# Designing a minibinder against a PemK/MazF family toxin

The target was a type II toxin-antitoxin system toxin of the PemK/MazF family, from Eubacteriales.

Target sequence: MVGKVYLSVVEYYDSKTKTTRKKGRPVLVVAGPRNNDYTVLPISTIKRREHLDSDYDIPIETNIRAGLALSEECFIRTHKQTTVHMGALIKQKGDMKNDYPDLYLTALQKMEEFQRHIMDDAL

Starting binder, 90 residues: DEDEFDEDLFFELMDELTRAFRAYLRSEGDPRAKRNVIELIRRIFEEYRKGNGDDSPDPEIFGAFFYAAFPEFNNEEFEELVEKVIRESQ

Backbone model:
Amino acid sequence: MVGKVYLSVVEYYDSKTKTTRKKGRPVLVVAGPRNNDYTVLPISTIKRREHLDSDYDIPIETNIRAGLALSEECFIRTHKQTTVHMGALIKQKGDMKNDYPDLYLTALQKMEEFQRHIMDDAL
Amino acid sequence: DEDEFDEDLFFELMDELTRAFRAYLRSEGDPRAKRNVIELIRRIFEEYRKGNGDDSPDPEIFGAFFYAAFPEFNNEEFEELVEKVIRESQ
């Protein structure tokens, strides 16, 4: 699972129906398992440019996007790591570590850089 | 591969299961409501298999999906219904 892109189950609030619903979101798996959990980075389309983090949102190039079955311009959000249970990873979309290693290593470097900022803030 | 994973159907079935299980609990054991829940779990299982390319997914992995996707249903009755579908699928 590590190094691969998966469709993950996430919850969201649907403001039209005023209910919590479930949907799929692509994620890059970067660590695990630990007690059946994986560490992932979300992959998002980021429709509003003011929400884009110029330092930590890594664009996925068009050829790589096609190879990962991702249809729109999207970004690896390296500052938004989260933990998911293995059961939430419901479909493999591609293998970033092996097929696109430069992008994968860039994402890991940015995640590590962001962790340093967290430590600086917390100390 | 000809029966590809239908993401929209999969997540609609999950929303339907949420409503069906809550209705089953309110019905205090109505057999028709129970059968509806089991059928929805079965339909979700069929789509899940397409996404994983696995005709006989590991029961532990499919159980883990429901654990992760429906934490609000953390009760023995729901788990029993999921296990029933798993057993019947083997």
């Amino acid at each position: 699972m590590v190094g691969k892109v998966y469709l993950s189950v996430v919850e969201y609030y649907d403001s039209k129906t005023k209910t919590t619903r479930k949907k799929g979101r692509p994620v890059l798996v970067v660590a695990g398992p630990r007690n059946n959990d994986y560490t992932v980075l979300p992959i998002s389309t980021i429709k509003r440019r003011e929400h884009l983090d110029s330092d930590y949102d890594i664009p996925i190039e068009t050829n790589i996007r096609a190879g990962l079955a991702l249809s729109e311009e999207c970004f690896i959000r390296t500052h938004k790591q989260t933990t998911v249970h293995m059961g939430a990873l419901i479909k493999q979309k591609g293998d970033m570590k092996n097929d696109y290693p430069d992008l994968y290593l860039t994402a890991l470097q940015k995640m590590e850089e962001f962790q340093r900022h967290i430590m600086d803030d917390a100390l | 591969d000809e029966d590809e994973f239908d993401e929209d159907l999969f997540f609609e079935l999950m929303d339907e299961l949420t409503r069906a299980f809550r209705a089953y609990l309110r019905s205090e054991g109505d057999p028709r409501a129970k059968r509806n829940v089991i059928e929805l779990i079965r339909r979700i299982f069929e789509e899940y298999r397409k996404g994983n390319g696995d005709d006989s997914p590991d029961p532990e992995i499919f159980g883990a999906f429901f654990y992760a996707a429906f934490p609000e249903f953390n009760n023995e009755e729901f788990e029993e219904l999921v296990e029933k579908v798993i057993r019947e699928s083997q």

The site on the target comprised strand residues Leu7, Val9, Glu11, Arg21 to Gly24, His85, Ile90 and Lys91, together with helical Met86, Gly87 and Ala88. All structures and binding effects described here came from computer prediction, not laboratory measurement.

Each trial mutated the parent, meaning the best binder at that point, and was compared with it.

## Trial 1: p.Met14Gln

Binder Met14, in helix 1, lay against target Lys22. The binder with p.Met14Gln was predicted to underperform the parent by a wide margin. No reliable complex emerged, perhaps because a polar amide suited the hydrocarbon stem of the lysine poorly.

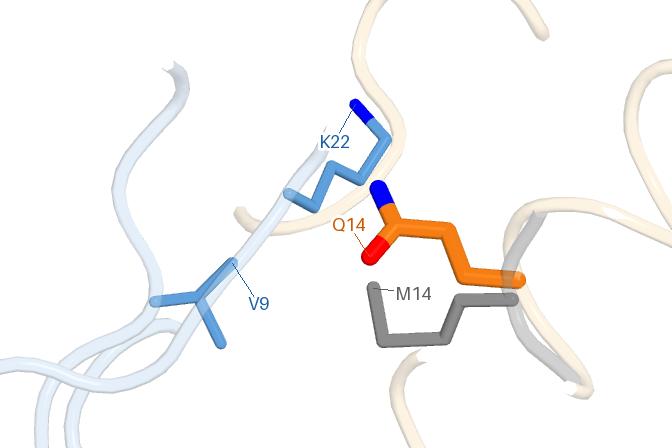
Mutation p.Met14Gln, laid onto the parent's pose near target Val9 and Lys22, with the old side chain gray, the new one orange and target residues blue. Only one of the repeated predictions is pictured each time, with dashes for its possible hydrogen bonds; the discussion ignores those that don't recur across predictions.

## Trial 2: p.Gly51Ala

Binder Gly51, in helix 2, only grazed target Ile90 and Lys91. For the p.Gly51Ala variant, the modelled interface bound better, and it became the parent. Alanine rested against Lys91; its methyl group probably filled a small gap and may also have steadied the helix.

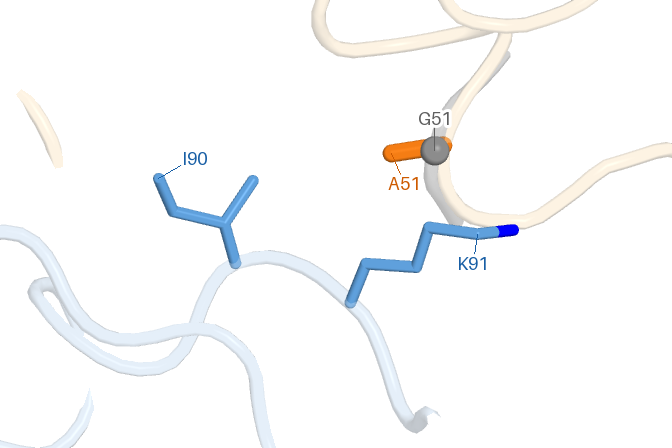
Mutation p.Gly51Ala beside target Ile90 and Lys91.

## Trial 3: p.Phe5Met, p.Phe11His, p.Asp15Thr and p.Ala51Met

Binder loop residue Phe5 touched target Leu7 and Lys91, and Ala51 also met Lys91. In helix 1, Phe11 covered target Val9, Lys22, Lys23, Gly24 and Ile90, while Asp15 formed a salt bridge with Arg21. Carrying these mutations, the binder was expected to bind the target far less readily. Its position became uncertain. Polar histidine in the nonpolar seat of Phe11 was a plausible cause, but was not tested alone.

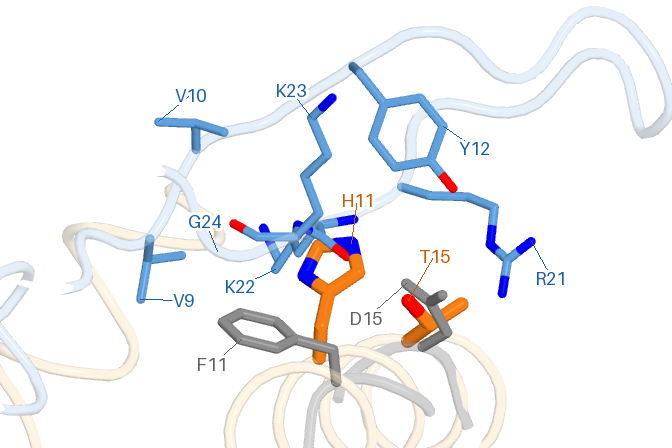
Mutations p.Phe11His and p.Asp15Thr, laid onto the parent's pose near target Val9, Val10, Tyr12 and Arg21 to Gly24.

## Trial 4: p.Phe11Val, p.Tyr48Asn, p.Ala64Glu and p.Phe65Met

Binder Phe11 held its broad patch, whereas Tyr48 in helix 2 had no lasting target contact in this parent. In helix 3, Ala64 brushed target His85, Met86 and Gly87, and Phe65 brushed Val9 and Gly87. The binder with these mutations was predicted to fall far short of the parent, and could not be placed reliably. Valine might have left a cavity at position 11, although any of the mutations could have contributed.

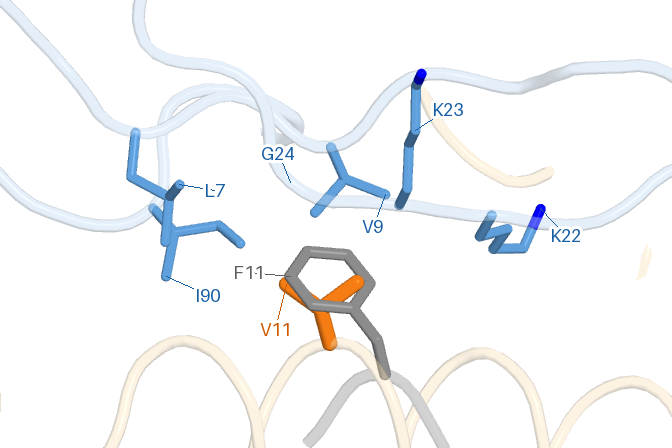
Mutation p.Phe11Val near target Leu7, Val9, Lys22, Lys23, Gly24 and Ile90.

## Trial 5: p.Phe65Met

This trial isolated the mutation of binder Phe65, with its light contacts to target Val9 and Gly87. For the p.Phe65Met variant, computed binding was far worse, with no dependable binding mode. The rigid ring may have supported the binder's own interface helices. This mutation could by itself have accounted for the previous result.

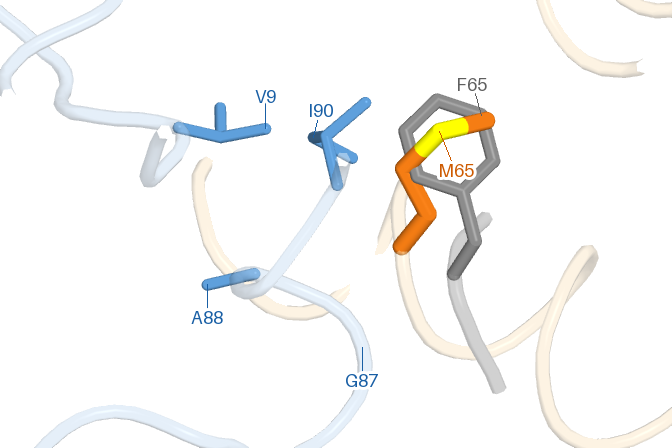
Mutation p.Phe65Met near target Val9, Gly87, Ala88 and Ile90.

## Trial 6: p.Ala51Glu

Binder Ala51 sat against target Lys91. With p.Ala51Glu, the binder was predicted to engage the target much less readily, and no trustworthy complex formed. Despite the neighbouring positive charge, the spot was probably too confined for a long, charged side chain.

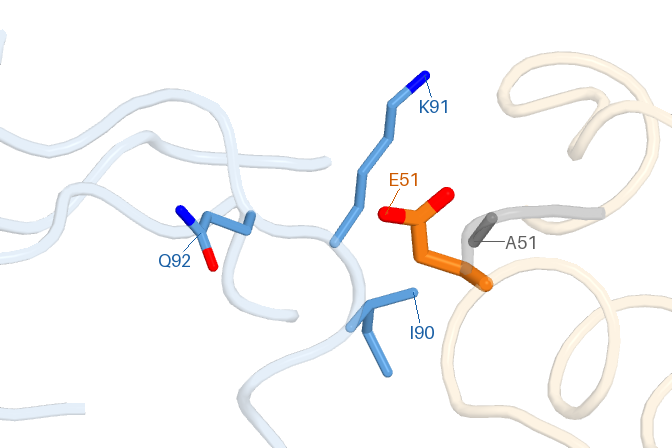
Mutation p.Ala51Glu near target Ile90, Lys91 and Gln92.

## Trial 7: p.Tyr67Leu

Binder Tyr67, in helix 3, leaned on target His85. The binder with p.Tyr67Leu was predicted to underperform the parent badly, and its placement was unresolved. Branched leucine may have met the histidine ring less well than flat tyrosine did.

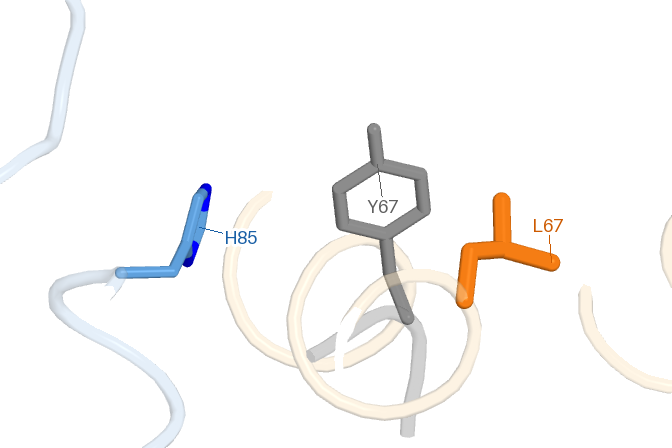
Mutation p.Tyr67Leu beside target His85.

## Trial 8: p.Asp15Asn, p.Ile38Leu, p.Ala64Thr and p.Ala68Gly

Binder Asp15 paired with target Arg21, and Ile38 in helix 2 made no regular target contact. Ala64 skimmed target His85 to Gly87, while Ala68 in helix 3 pressed against His85, Gly87 and Ala88. For this variant, the interface was predicted to bind better, and all four mutations were carried forward.

Asn15 gave up the salt bridge but lay along target Arg21 and Lys22, hydrogen-bonding to the Lys22 backbone. Thr64 settled against Met86, Gly68 kept only faint contacts, and Leu38 stayed off the target. Binder Met14 also reached target Val9, while binder Arg19 came near the like-charged target Arg21. The new hydrogen bond and packing might have explained the gain, but no mutation could be credited individually.

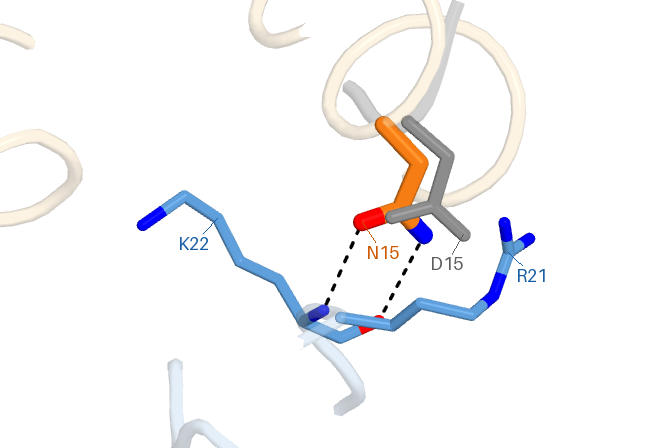
Mutation p.Asp15Asn beside target Arg21 and Lys22.

## Trial 9: p.Met14Phe, p.Phe65Pro, p.Phe70Val and p.Glu72Leu

Binder Met14 touched target Val9 and Lys22, and Phe65 now touched Ile90. In the loop after helix 3, Phe70 lay against target Lys22, and Glu72 formed a salt bridge with that lysine while sitting near the like-charged Glu11. So mutated, the binder was expected to bind far less readily, and it had no credible docked position. Proline may have distorted helix 3, and several partners of Lys22 had changed at once.

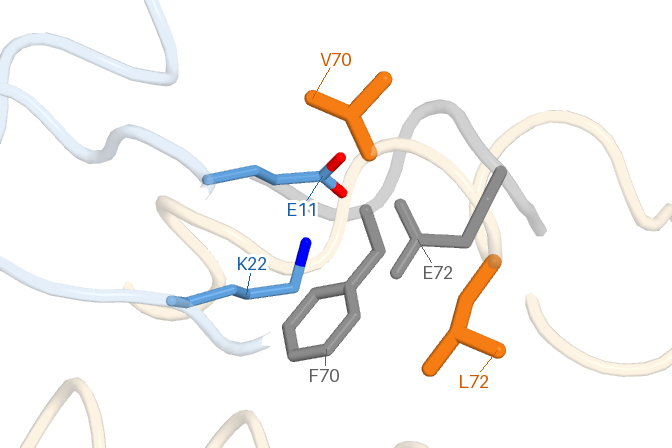
Mutations p.Phe70Val and p.Glu72Leu, laid onto the parent's pose near target Glu11 and Lys22.

## Trial 10: p.Arg19Asn, p.Ala51Leu, p.Tyr67Glu and p.Pro71Tyr

Binder Arg19, in helix 1, sat near target Arg21; Ala51 met Lys91, Tyr67 met His85, and loop residue Pro71 grazed Lys22. The binder with these mutations was predicted to underperform the parent. Leu51 reached Ile90 and Lys91, and Glu67 still touched His85, but Asn19 and Tyr71 did not engage the target. Binder Phe5 lost Lys91, possibly because the bulkier leucine crowded that region.

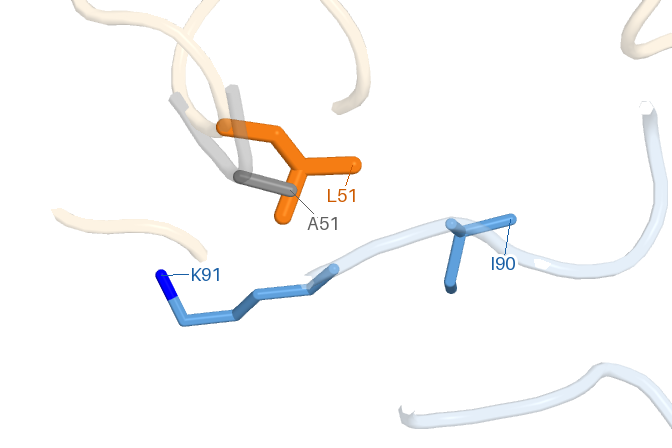
Mutation p.Ala51Leu beside target Ile90 and Lys91.

## Trial 11: p.Asn74Thr

Binder Asn74 lay in a loop, without persistent target contact. For the p.Asn74Thr variant, modelled binding was far worse. Threonine did not engage the target either, so the contacts offered no explanation; the loop's shape may have depended on asparagine.

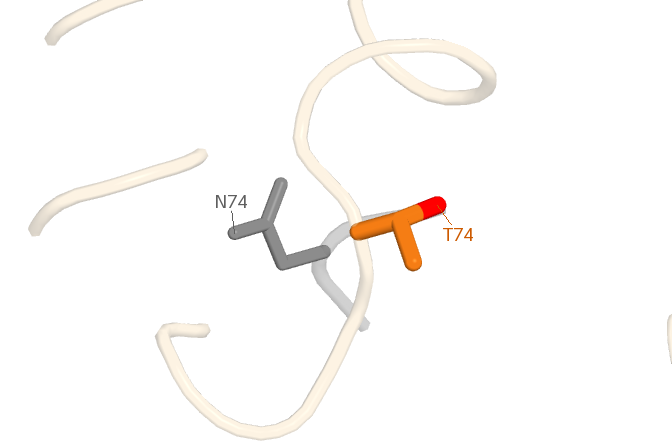
Mutation p.Asn74Thr, with no target residue close enough to draw.

## Trial 12: p.Ala51Tyr, p.Thr64Ser, p.Pro71Tyr and p.Glu72Gln

Binder Ala51 touched target Lys91 and Thr64 touched Met86, while Pro71 grazed Lys22 and Glu72 formed a salt bridge with it. Bearing these mutations, the binder was predicted to bind much less readily. Tyr51 contacted Ile90 and Lys91 and hydrogen-bonded to the backbone of Lys91 and Gln92. However, Ser64 and Gln72 made only glancing contacts, Tyr71 had no stable one, and the salt bridge was gone. These losses may have outweighed the additions.

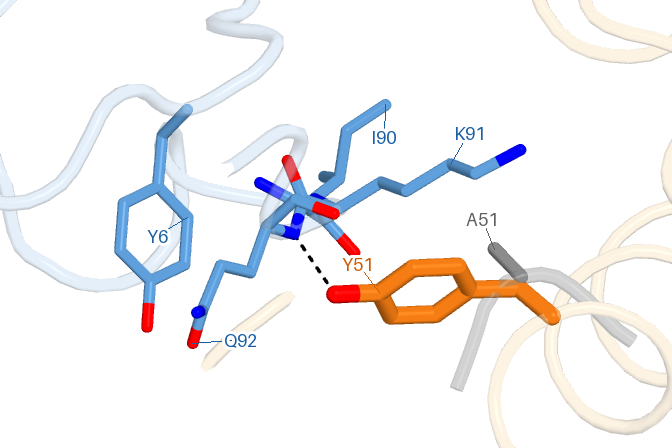
Mutation p.Ala51Tyr near target Tyr6, Ile90, Lys91 and Gln92.

## Trial 13: p.Asn36Arg

Binder Asn36, in helix 2, lay away from the target. The binder with p.Asn36Arg was predicted roughly to match the parent, which was retained. Arginine also stayed clear of the interface, where its charge presumably mattered little.

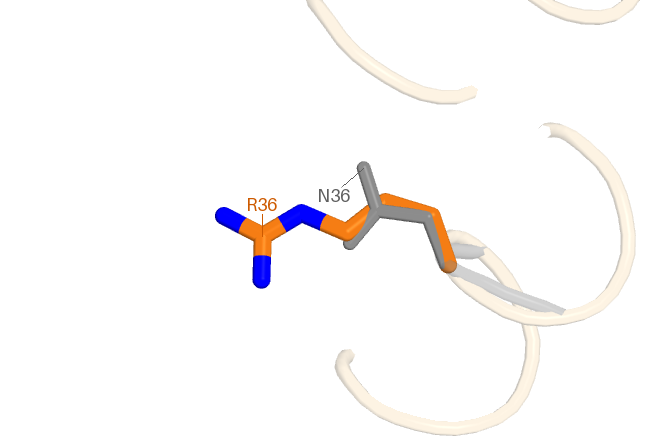
Mutation p.Asn36Arg, with no target residue within drawing range.

## Trial 14: p.Glu7Pro

Binder Glu7, in helix 1, rested against target Leu7. For the p.Glu7Pro variant, computed binding was far worse, and no convincing complex was found. Proline may have removed a useful side-chain contact or distorted the start of the helix.

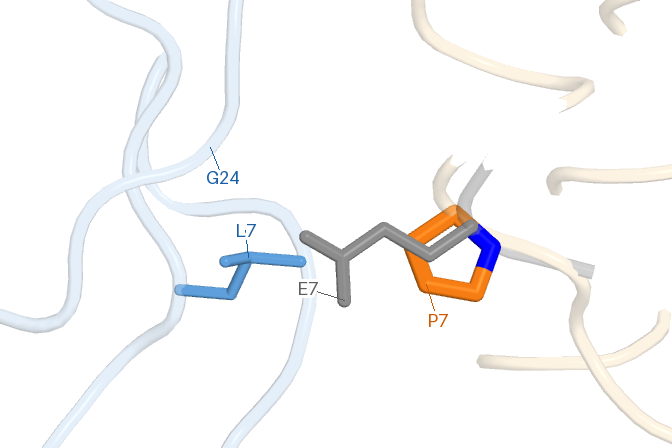
Mutation p.Glu7Pro, laid onto the parent's pose near target Leu7 and Gly24.

## Trial 15: p.Phe45Met

Binder Phe45, in helix 2, had no sustained contact with the target. With p.Phe45Met, the binder was expected to bind more readily, and this variant became the parent. Methionine made no such contact either, so any benefit was probably indirect, perhaps through packing within the binder.

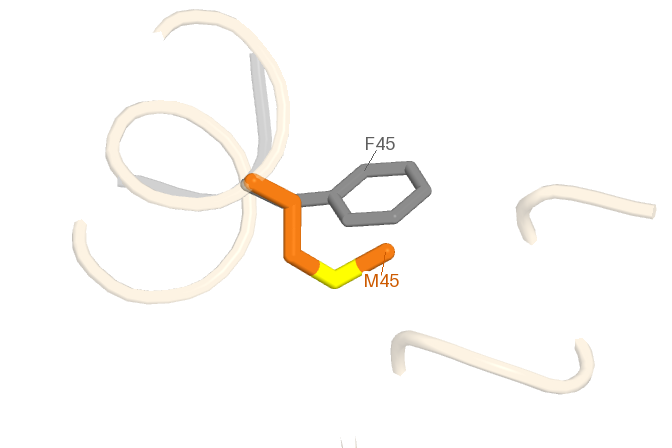
Mutation p.Phe45Met, with no target residue near enough to show.

## Trial 16: p.Glu7His

Binder Glu7 still lay against target Leu7. The binder with p.Glu7His was predicted to underperform the parent greatly. Histidine kept that contact and binder Asp3 gained a salt bridge with target Lys91, but Asn15 no longer rested on target Lys22. Helix 1 may have shifted; touching Leu7 was apparently not sufficient.

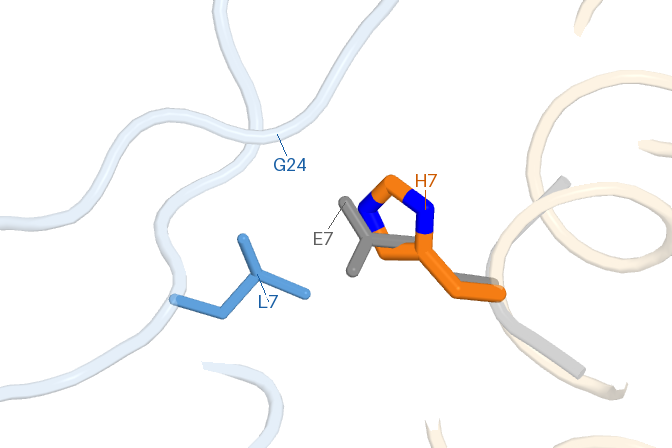
Mutation p.Glu7His near target Leu7 and Gly24.

## Trial 17: p.Met14Leu

Binder Met14 spanned target Val9 and Lys22. For the p.Met14Leu variant, the modelled interface bound about as well, and the parent was kept. Leucine preserved both contacts, and binder Phe11 additionally reached target Leu7. Set beside the glutamine result, this suggested that nonpolar character mattered more than methionine itself.

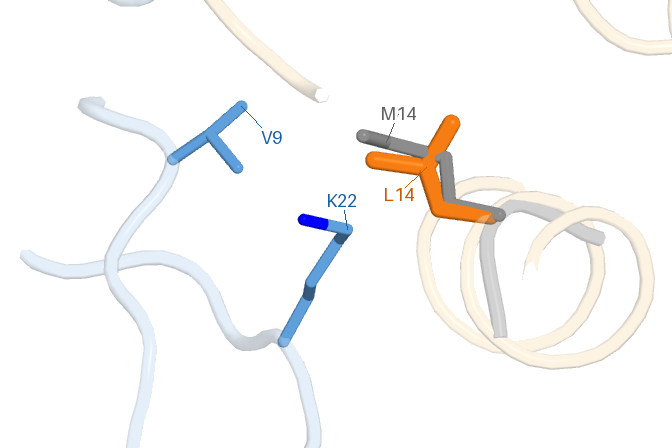
Mutation p.Met14Leu beside target Val9 and Lys22.

## Trial 18: p.Arg87Glu

Binder Arg87, in helix 4, lay outside the interface. With p.Arg87Glu, the binder was predicted to bind much as before, and the mutation was not adopted. Glutamate also stayed off the target, probably too distant for the charge reversal to matter.

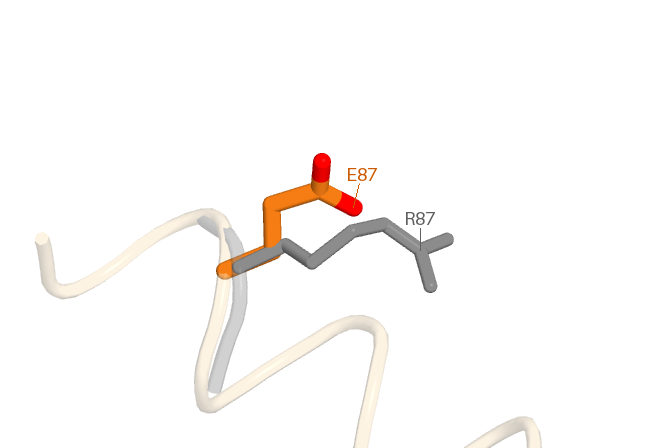
Mutation p.Arg87Glu, with no target residue close enough to draw.

## The final design

The best design came from trial 15 and carried p.Asp15Asn, p.Ile38Leu, p.Phe45Met, p.Gly51Ala, p.Ala64Thr and p.Ala68Gly. It was predicted to bind far better than the starting binder, with a confidently modelled interface.

Final sequence: DEDEFDEDLFFELMNELTRAFRAYLRSEGDPRAKRNVLELIRRIMEEYRKANGDDSPDPEIFGTFFYGAFPEFNNEEFEELVEKVIRESQ

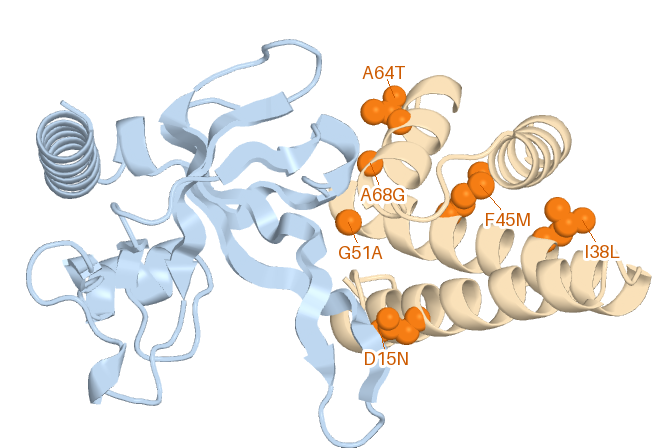
The final complex, with the target pale blue, the binder pale orange and side chains that differ from the start as orange spheres.

## What the predictions favored

The predictions favored nonpolar cover for target Leu7, Val9, Ile90 and the stem of Lys22. Binder Phe11 lay at the centre, supported by Phe5, Phe10, Tyr48, Phe65 and Phe70, with methionine or leucine at position 14. Around this core, binder Glu7 met target Leu7, Tyr67 met His85, Thr64 met Met86, and a small alanine at position 51 fitted against Lys91.

Polar contacts in the best model ran largely to the target's backbone: from binder Asn15 and Ala69 to Lys22, Asn52 to Ile90, and Ala51 to Lys91. Binder Glu72 added a salt bridge with target Lys22.

The single mutations argued against glutamine at binder position 14, glutamate at 51, methionine at 65, leucine at 67, and proline or histidine at 7. Bulky residues at 51 and replacements for Phe11 also fared poorly, though only in combinations. Away from the target, the predictions favored Met45 and Asn74, showing that a residue could matter without touching the site.